User: What chemical problem does a minibinder face on this ferroxidase from Dikarya, a fungal protein?

Target: MDEYHALSDKAMDDILATLEEVVETRGNTNHEVDYHSGVLTLHLGQSGTYVINKQPPNKQIWLSSPISGPKRYDYHEETRTWVYSRDNRTLDGLLSEELSTIFGEPIKFSLD

Starting binder: PPLSKEERKKRVEELKKKFLKGMPNMSEEKKKDYLEMFEGMAKYYPDIDPLELFKLLLKPQEGKKGEYGEEVKKLMKELEQ

Here is the predicted structure of the unmutated complex.
Amino acid sequence: MDEYHALSDKAMDDILATLEEVVETRGNTNHEVDYHSGVLTLHLGQSGTYVINKQPPNKQIWLSSPISGPKRYDYHEETRTWVYSRDNRTLDGLLSEELSTIFGEPIKFSLD
Amino acid sequence: PPLSKEERKKRVEELKKKFLKGMPNMSEEKKKDYLEMFEGMAKYYPDIDPLELFKLLLKPQEGKKGEYGEEVKKLMKELEQ
């Protein structure tokens, strides 16, 4: 369990840091990010709202995307990535793709 | 004041029933997915009101482009009463 929290806290902190940068440099007054008690909320105005939260009982990170819907990510030690088993995509890959589309420019998440 | 453990459980079950009634066009598989996520969040985040967790879970789908956007919007409005 301590390893899960170390890995998931780093992922959430990295996501938050990237989102704070994106909102500050590319966003407007309708964009904001908030992170409290393991729950991250990203408001993107008309583009919708993302919710990302830790789920320690399952050793997962959960994502609710306005574009692609709910996702539940497991950590894969071999690749050191968070992966959703139903689509085999990484959490950072999905966020990079969807946010790049929303903002119309490359935005890269890296969760290493 | 915070809900007791039993009041919280009752509130969670009430919200699940309202979800099922309010989402007639959602597939049974998707309904199951959301309910499992809501239950998991409610158990793990005991200091957050179940209503707020429910709203957080559904908020991404509230919007004109969300798959269930109108149903979610209507349900969210009813829950504010």

Reply: It has to cover a face made largely of strands, where hydrophobic side chains lie among polar and charged ones, without leaving buried polar groups unpaired. All structures and outcomes here are computed rather than measured, with binding changes reflecting how a model rates each variant's interface.

At the start, the binder's second helix sets M37 and M41 against target W62, Y34 against target P70, and Y44 against target P56 and P57. Its D33 and E36 form salt bridges with target R72. Binder Y45 hydrogen-bonds to the backbone of target G38 and K54, while the third helix lies across target T49 and V51.

User: The baseline is the best design so far, initially this one. In the first trial, how does K30L/P60L fare against it?

Reply: About equally, by prediction. Binder L30 settles against target P70, which the lysine only grazed. At binder position 60, leucine keeps target S64 and reaches Y50 but gives up the proline's contacts with T49, V51 and P66, and nearby backbone hydrogen bonds disappear. Gains and losses may cancel. The baseline stays.

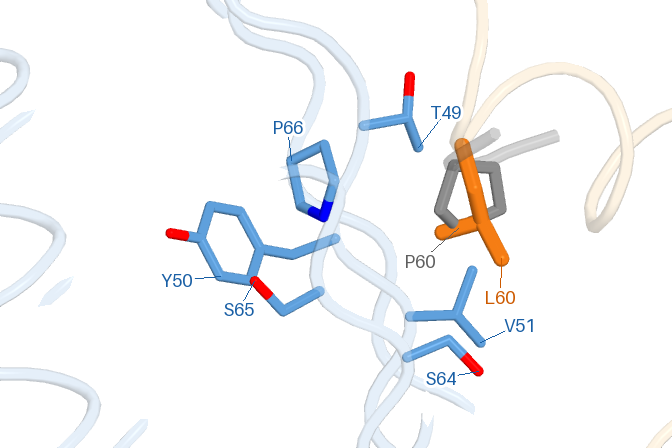
Binder P60L near target T49, Y50, V51 and S64, with the old side chain gray, the new one orange and target residues blue. Each close-up shows one of several predicted models, with close polar atoms joined by dashes; the description keeps to bonds found in a majority of the models.

User: True or false: Y34F would cost the binder some predicted binding.

Reply: False; it is predicted to gain, and becomes the baseline. Without its hydroxyl, the binder's ring no longer rests on target P70. Binder D33 gains a backbone hydrogen bond with target R72, and binder M41 reaches target N53, although the third helix loses some contacts. The benefit may come from a slight reseating of the second helix.

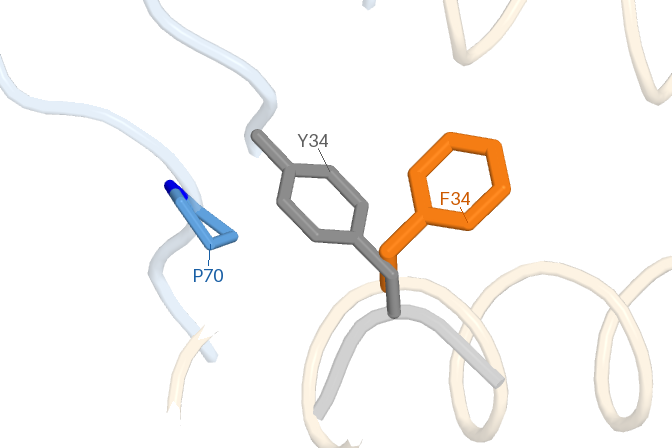
Binder Y34F beside target P70.

User: Is M37F expected to be affinity-enhancing or affinity-reducing?

Reply: Expected to be reducing, so the baseline stays. Binder M37 touches target W62, and phenylalanine adds L63 and P70. However, binder E36 loses its salt bridge to target R72, and binder K59 leaves target T49. In this setting, accommodating the rigid ring may cost more than it returns.

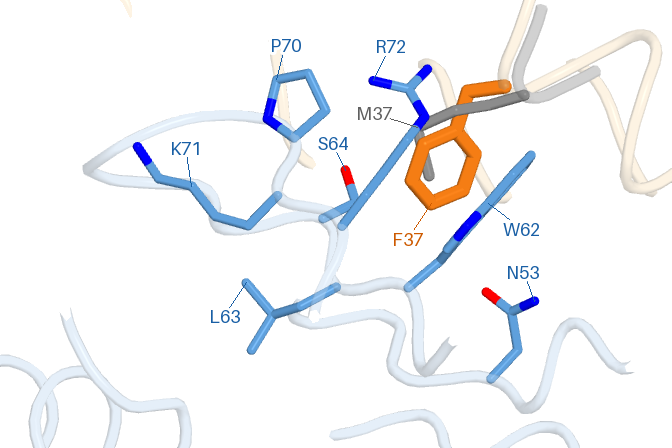
Binder M37F among target W62, L63, P70 and R72.

User: Weaker or stronger: the binder with D49S/G63V/K64R?

Reply: Stronger in the model, and all three mutations carry forward. Binder V63 supplies a hydrophobic side chain where glycine had none, meeting target G48 and P66. Binder R64 also rests on P66, which the lysine only brushed, while binder position 49 stays off the target. Covering this loop plausibly helps, though no mutation is isolated.

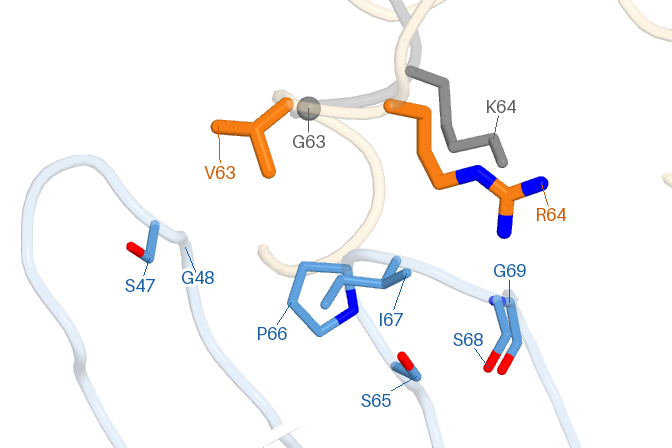
Binder K64R and G63V near target G48, P66 and I67.

User: Explain what D33E/P60L does to binding.

Reply: It is predicted to impair binding severely, and is dropped. Binder D33 had paired with target R72 and touched P70, while binder P60 covered target T49, V51 and S64. The model cannot place the variant reliably, so its contacts are unknown. Since P60L was tolerated alongside K30L, the longer acid is a suspect, but the baseline has also changed.

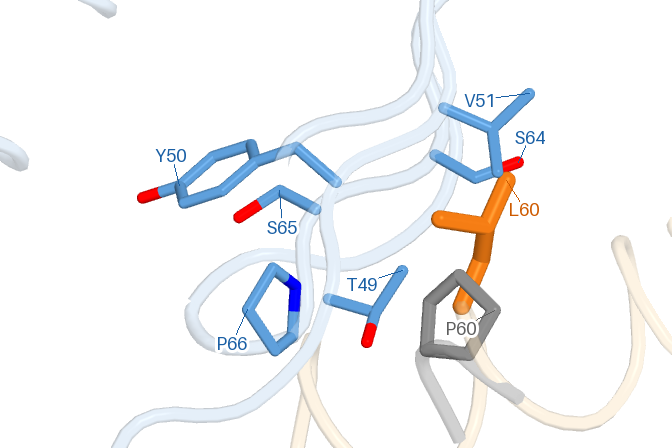
Binder P60L, overlaid on the earlier design's pose, near target T49, V51 and S64.

User: After K59E, how well does this binder bind?

Reply: Less well than before, the prediction says, so the lysine stays. Binder E59 keeps the contact with target T49 and even adds a hydrogen bond to it. The contacts don't explain the decline, though reversing the charge could matter at longer range.

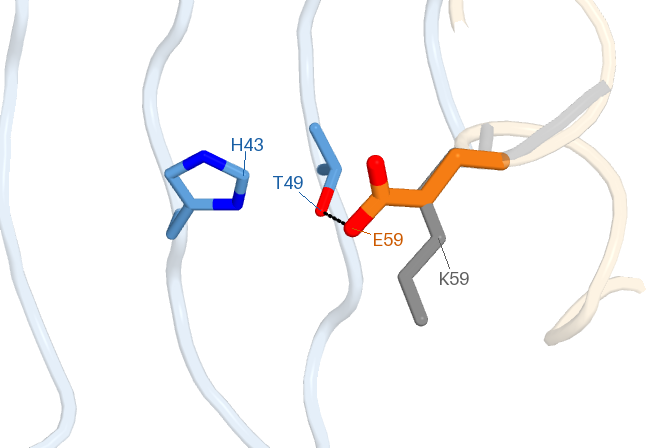
Binder K59E near target H43 and T49.

User: How does R64K/Y68A/K73R compare with the baseline?

Reply: It is predicted to fare better and becomes the baseline. Binder position 64 returns to lysine, which only skims the target loop around P66, and binder V63 loses P66 too. Binder positions 68 and 73, in the fourth helix, make no lasting target contact before or after. The contact changes offer no explanation for this gain.

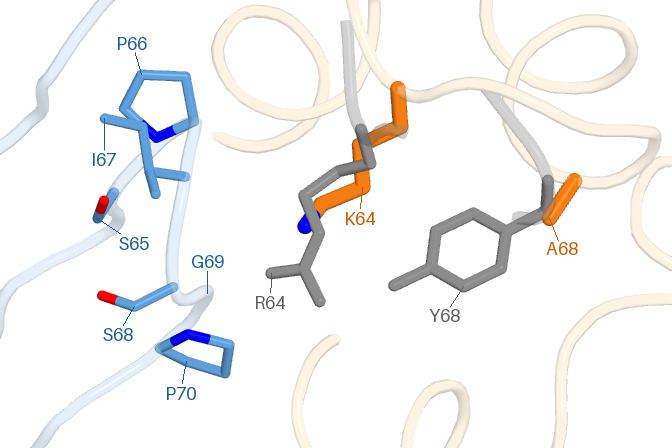
Binder R64K and Y68A near the target stretch from S65 to P70.

User: True or false: M37F/K59E would cost some predicted binding.

Reply: True, and the predicted loss is large, so neither is kept. Binder F37 adds target R72 to the methionine's contacts with W62 and P70, but binder E36 again loses its salt bridge to R72. Binder E59 hydrogen-bonds to target H43 and T49. Each mutation was unfavorable alone, so both may contribute.

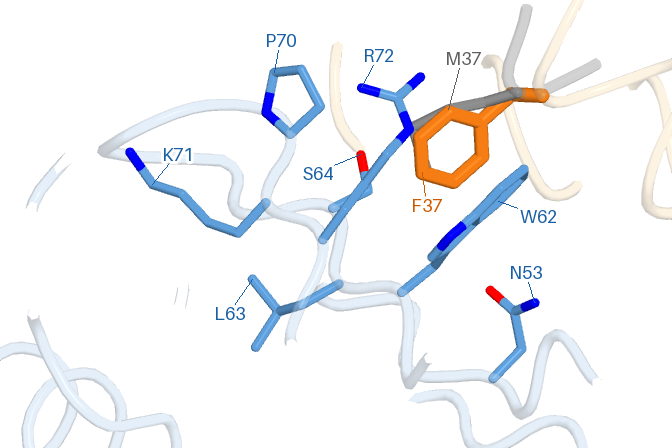
Binder M37F near target W62, P70 and R72.

User: Would M37F/P46E be expected to enhance or reduce affinity?

Reply: It is expected to enhance it, and both mutations enter the baseline. Binder F37 again spans target W62, P70 and R72. This time the salt bridge from binder E36 survives, although binder D33 loses its backbone hydrogen bond with R72. Binder position 46 stays clear of the target as either residue. The ring may be acceptable when that bridge holds, but its share of the gain is unknown.

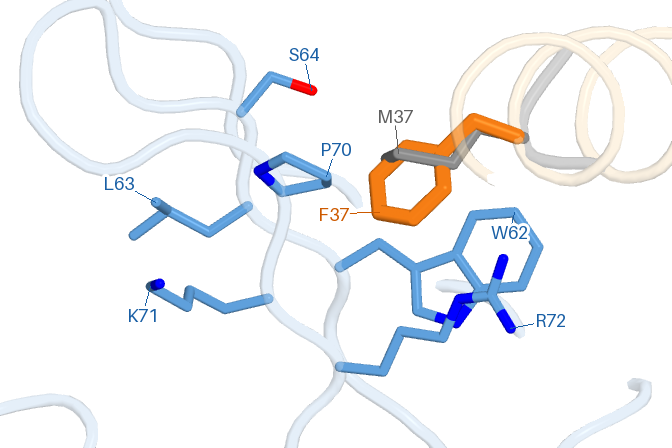
Binder M37F with target W62, L63, P70 and R72.

User: Weaker or stronger with K43E/K59E?

Reply: Neither, by prediction, so the baseline stands. Binder E59 lies against target T49 as the lysine did, and binder position 43 has no regular target partner. Binder E36 gains packing against target R72, and binder K64 hydrogen-bonds to the backbone of target P66, perhaps offsetting a cost from E59.

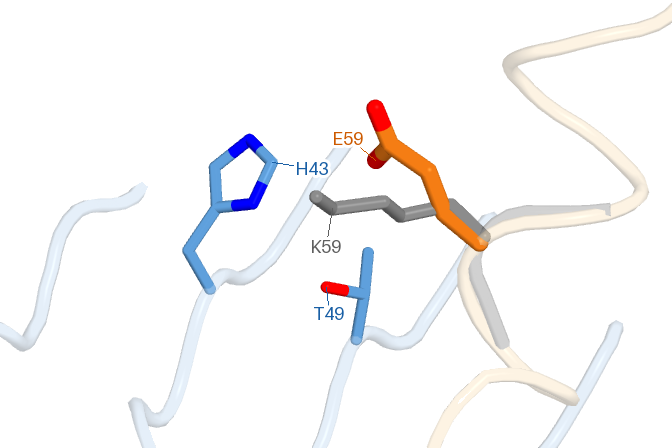
Binder K59E beside target H43 and T49.

User: What does Y45F/K59E do to binding?

Reply: It sharply impairs predicted binding and is discarded. No dependable bound arrangement emerges. Binder Y45 had hydrogen-bonded to the backbone of target G38 and K54 while resting against V39, and phenylalanine lacks the hydroxyl for such bonds. That is a plausible cause, but K59E, beside target T49, may share the blame.

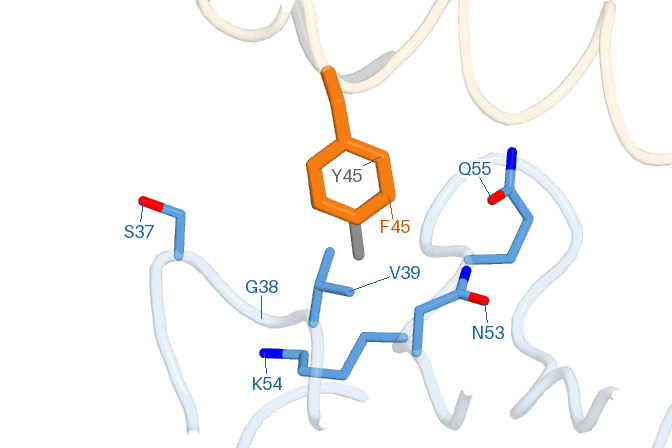
Binder Y45F near target G38, V39 and K54.

User: After R8W/K30L, how well does it bind?

Reply: Probably better than before, according to the model, and both mutations are kept. Binder L30 makes a hydrophobic contact with target P70 that the lysine did not sustain, and leucine suits proline's nonpolar ring. Binder position 8, in the first helix, remains out of contact, though an indirect contribution from the tryptophan is possible.

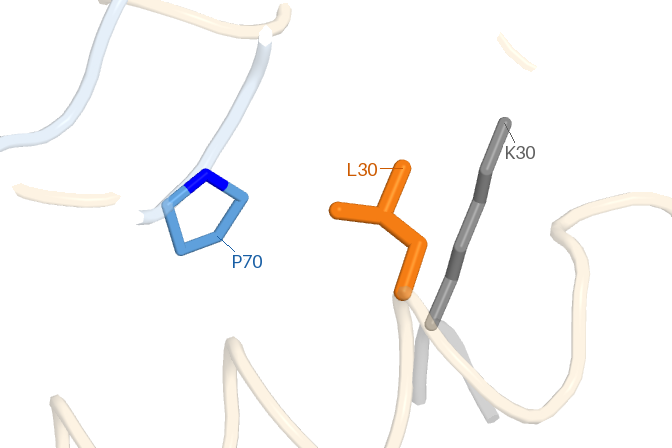
Binder K30L beside target P70.

User: How does L53I/F54M/K59E fare against the baseline?

Reply: Far worse in the prediction, so it is set aside. Binder E59 retains target T49 and adds a hydrogen bond to target H43. Binder positions 53 and 54 do not engage the target before or after, so changing them may disturb the packing that supports the third helix.

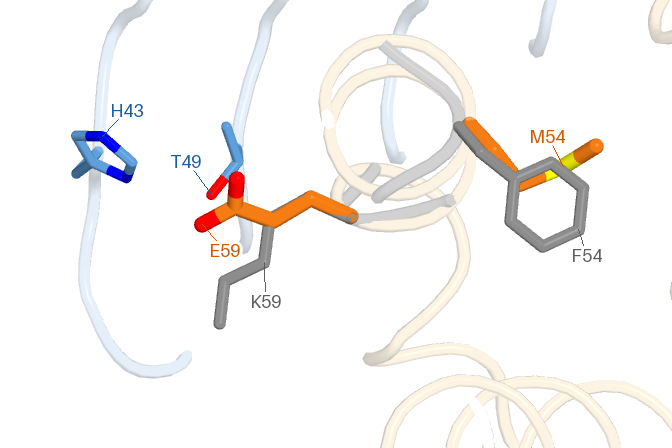
Binder K59E and F54M, with target H43 and T49.

User: True or false: K5P/N25A/K59E would cost some predicted binding.

Reply: True; much is predicted to be lost, and the baseline holds. Binder position 59 loses its contact with target T49. Binder positions 5 and 25 lie off the interface, but proline could disturb the first helix and alanine could reshape the loop. Their effects cannot be separated.

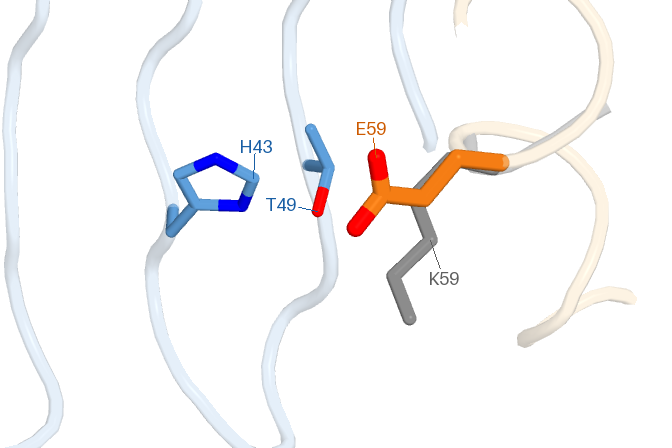
Binder K59E with target H43 and T49.

User: Is F54M alone expected to enhance or reduce affinity?

Reply: It is expected to reduce it greatly, so the phenylalanine stays. The variant finds no reliable position on the target, even though binder F54 had no persistent target contact. The ring probably braces the binder's own fold in a way flexible methionine cannot, which would also fit the result for L53I/F54M/K59E.

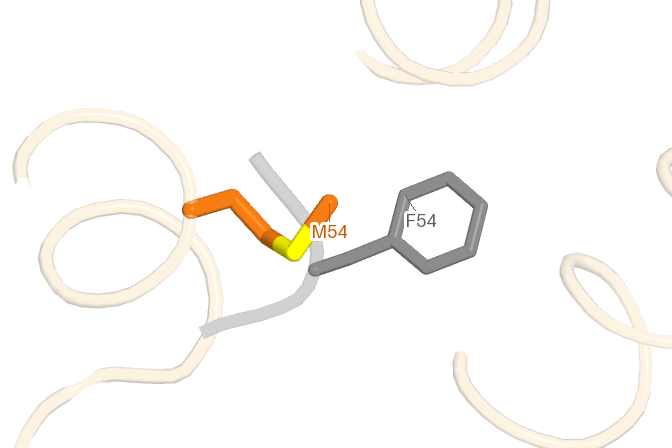
Binder F54M overlaid on the earlier design's pose, with no target residue close enough to draw.

User: Weaker or stronger with F37P/Y45W?

Reply: Much weaker, by prediction, and neither is retained. The modelled complex is too uncertain to show new contacts. Proline removes the binder ring covering target W62, P70 and R72 and may kink the second helix. Tryptophan replaces the binder tyrosine that bonded to target G38 and K54 with a bulkier group lacking its hydroxyl. Either could be enough.

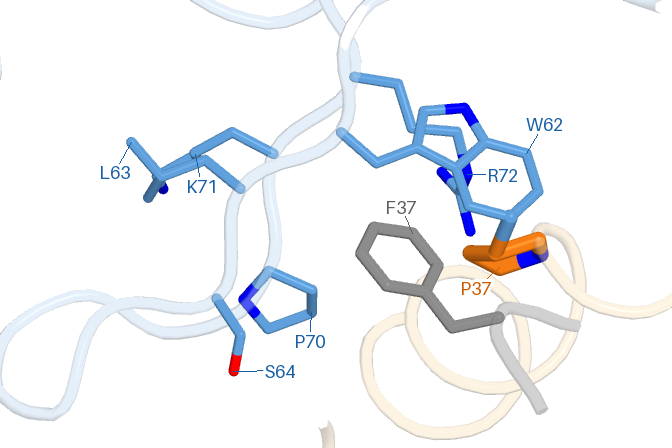
Binder F37P near target W62, P70 and R72.

User: Explain what M23V/E70K does to binding.

Reply: It leaves predicted binding about unchanged, and the baseline stays. Binder position 23, in a loop, and position 70, in the fourth helix, have no consistent target contact before or after, which fits the neutral result.

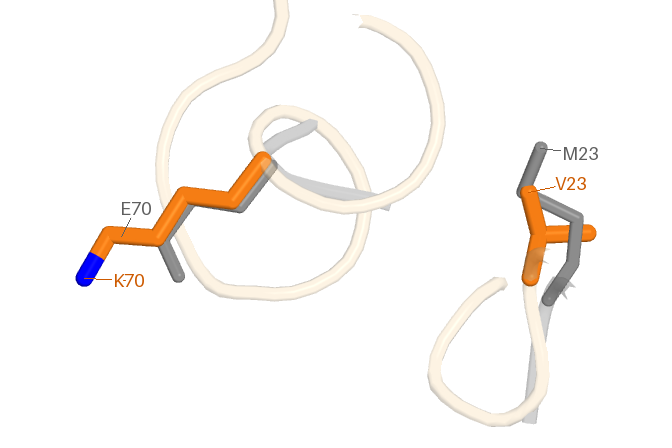
Binder M23V and E70K, with no target residue close enough to draw.

User: Which design is best overall?

Reply: The baseline reached with R8W/K30L. It has a confidently modelled interface and is predicted to bind far better than the start, carrying R8W/K30L/Y34F/M37F/P46E/D49S/G63V/Y68A/K73R.

Final binder: PPLSKEEWKKRVEELKKKFLKGMPNMSEELKKDFLEFFEGMAKYYEDISPLELFKLLLKPQEVKKGEAGEEVRKLMKELEQ

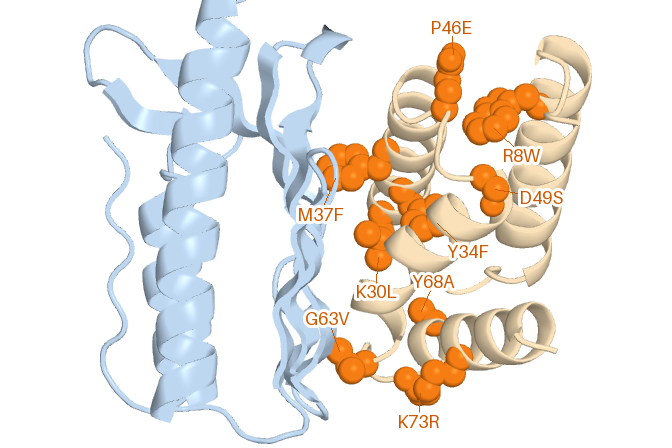
The whole final complex, with the target pale blue, the binder pale orange and side chains that differ from the start as orange spheres.

User: What does this target want from a binder?

Reply: The predictions favor a hydrophobic helix face bordered by acids. Binder L30, F37 and M41 cover target P70 and W62, while binder E29, D33 and E36 form salt bridges with target R72 and R86. Phenylalanine at binder position 37 appears in an improved design only when the E36 bridge survives, and at position 34 it is preferred to tyrosine.

Further along, the favored design has binder G40 hydrogen-bonding through its backbone to target Q55, Y44 against target P56 and P57, and Y45 offering its hydroxyl to the target backbone. Binder L56, K59 and P60 cover target T49 and V51, and V63 meets target G48.

The predictions argue against F54M, although that residue lies off the interface, and against K59E, which never appears in an improved design despite sometimes adding hydrogen bonds. With less certainty, since these were tried only in combinations, they also disfavor lengthening binder D33, replacing Y45 or P60, and putting proline within the second helix.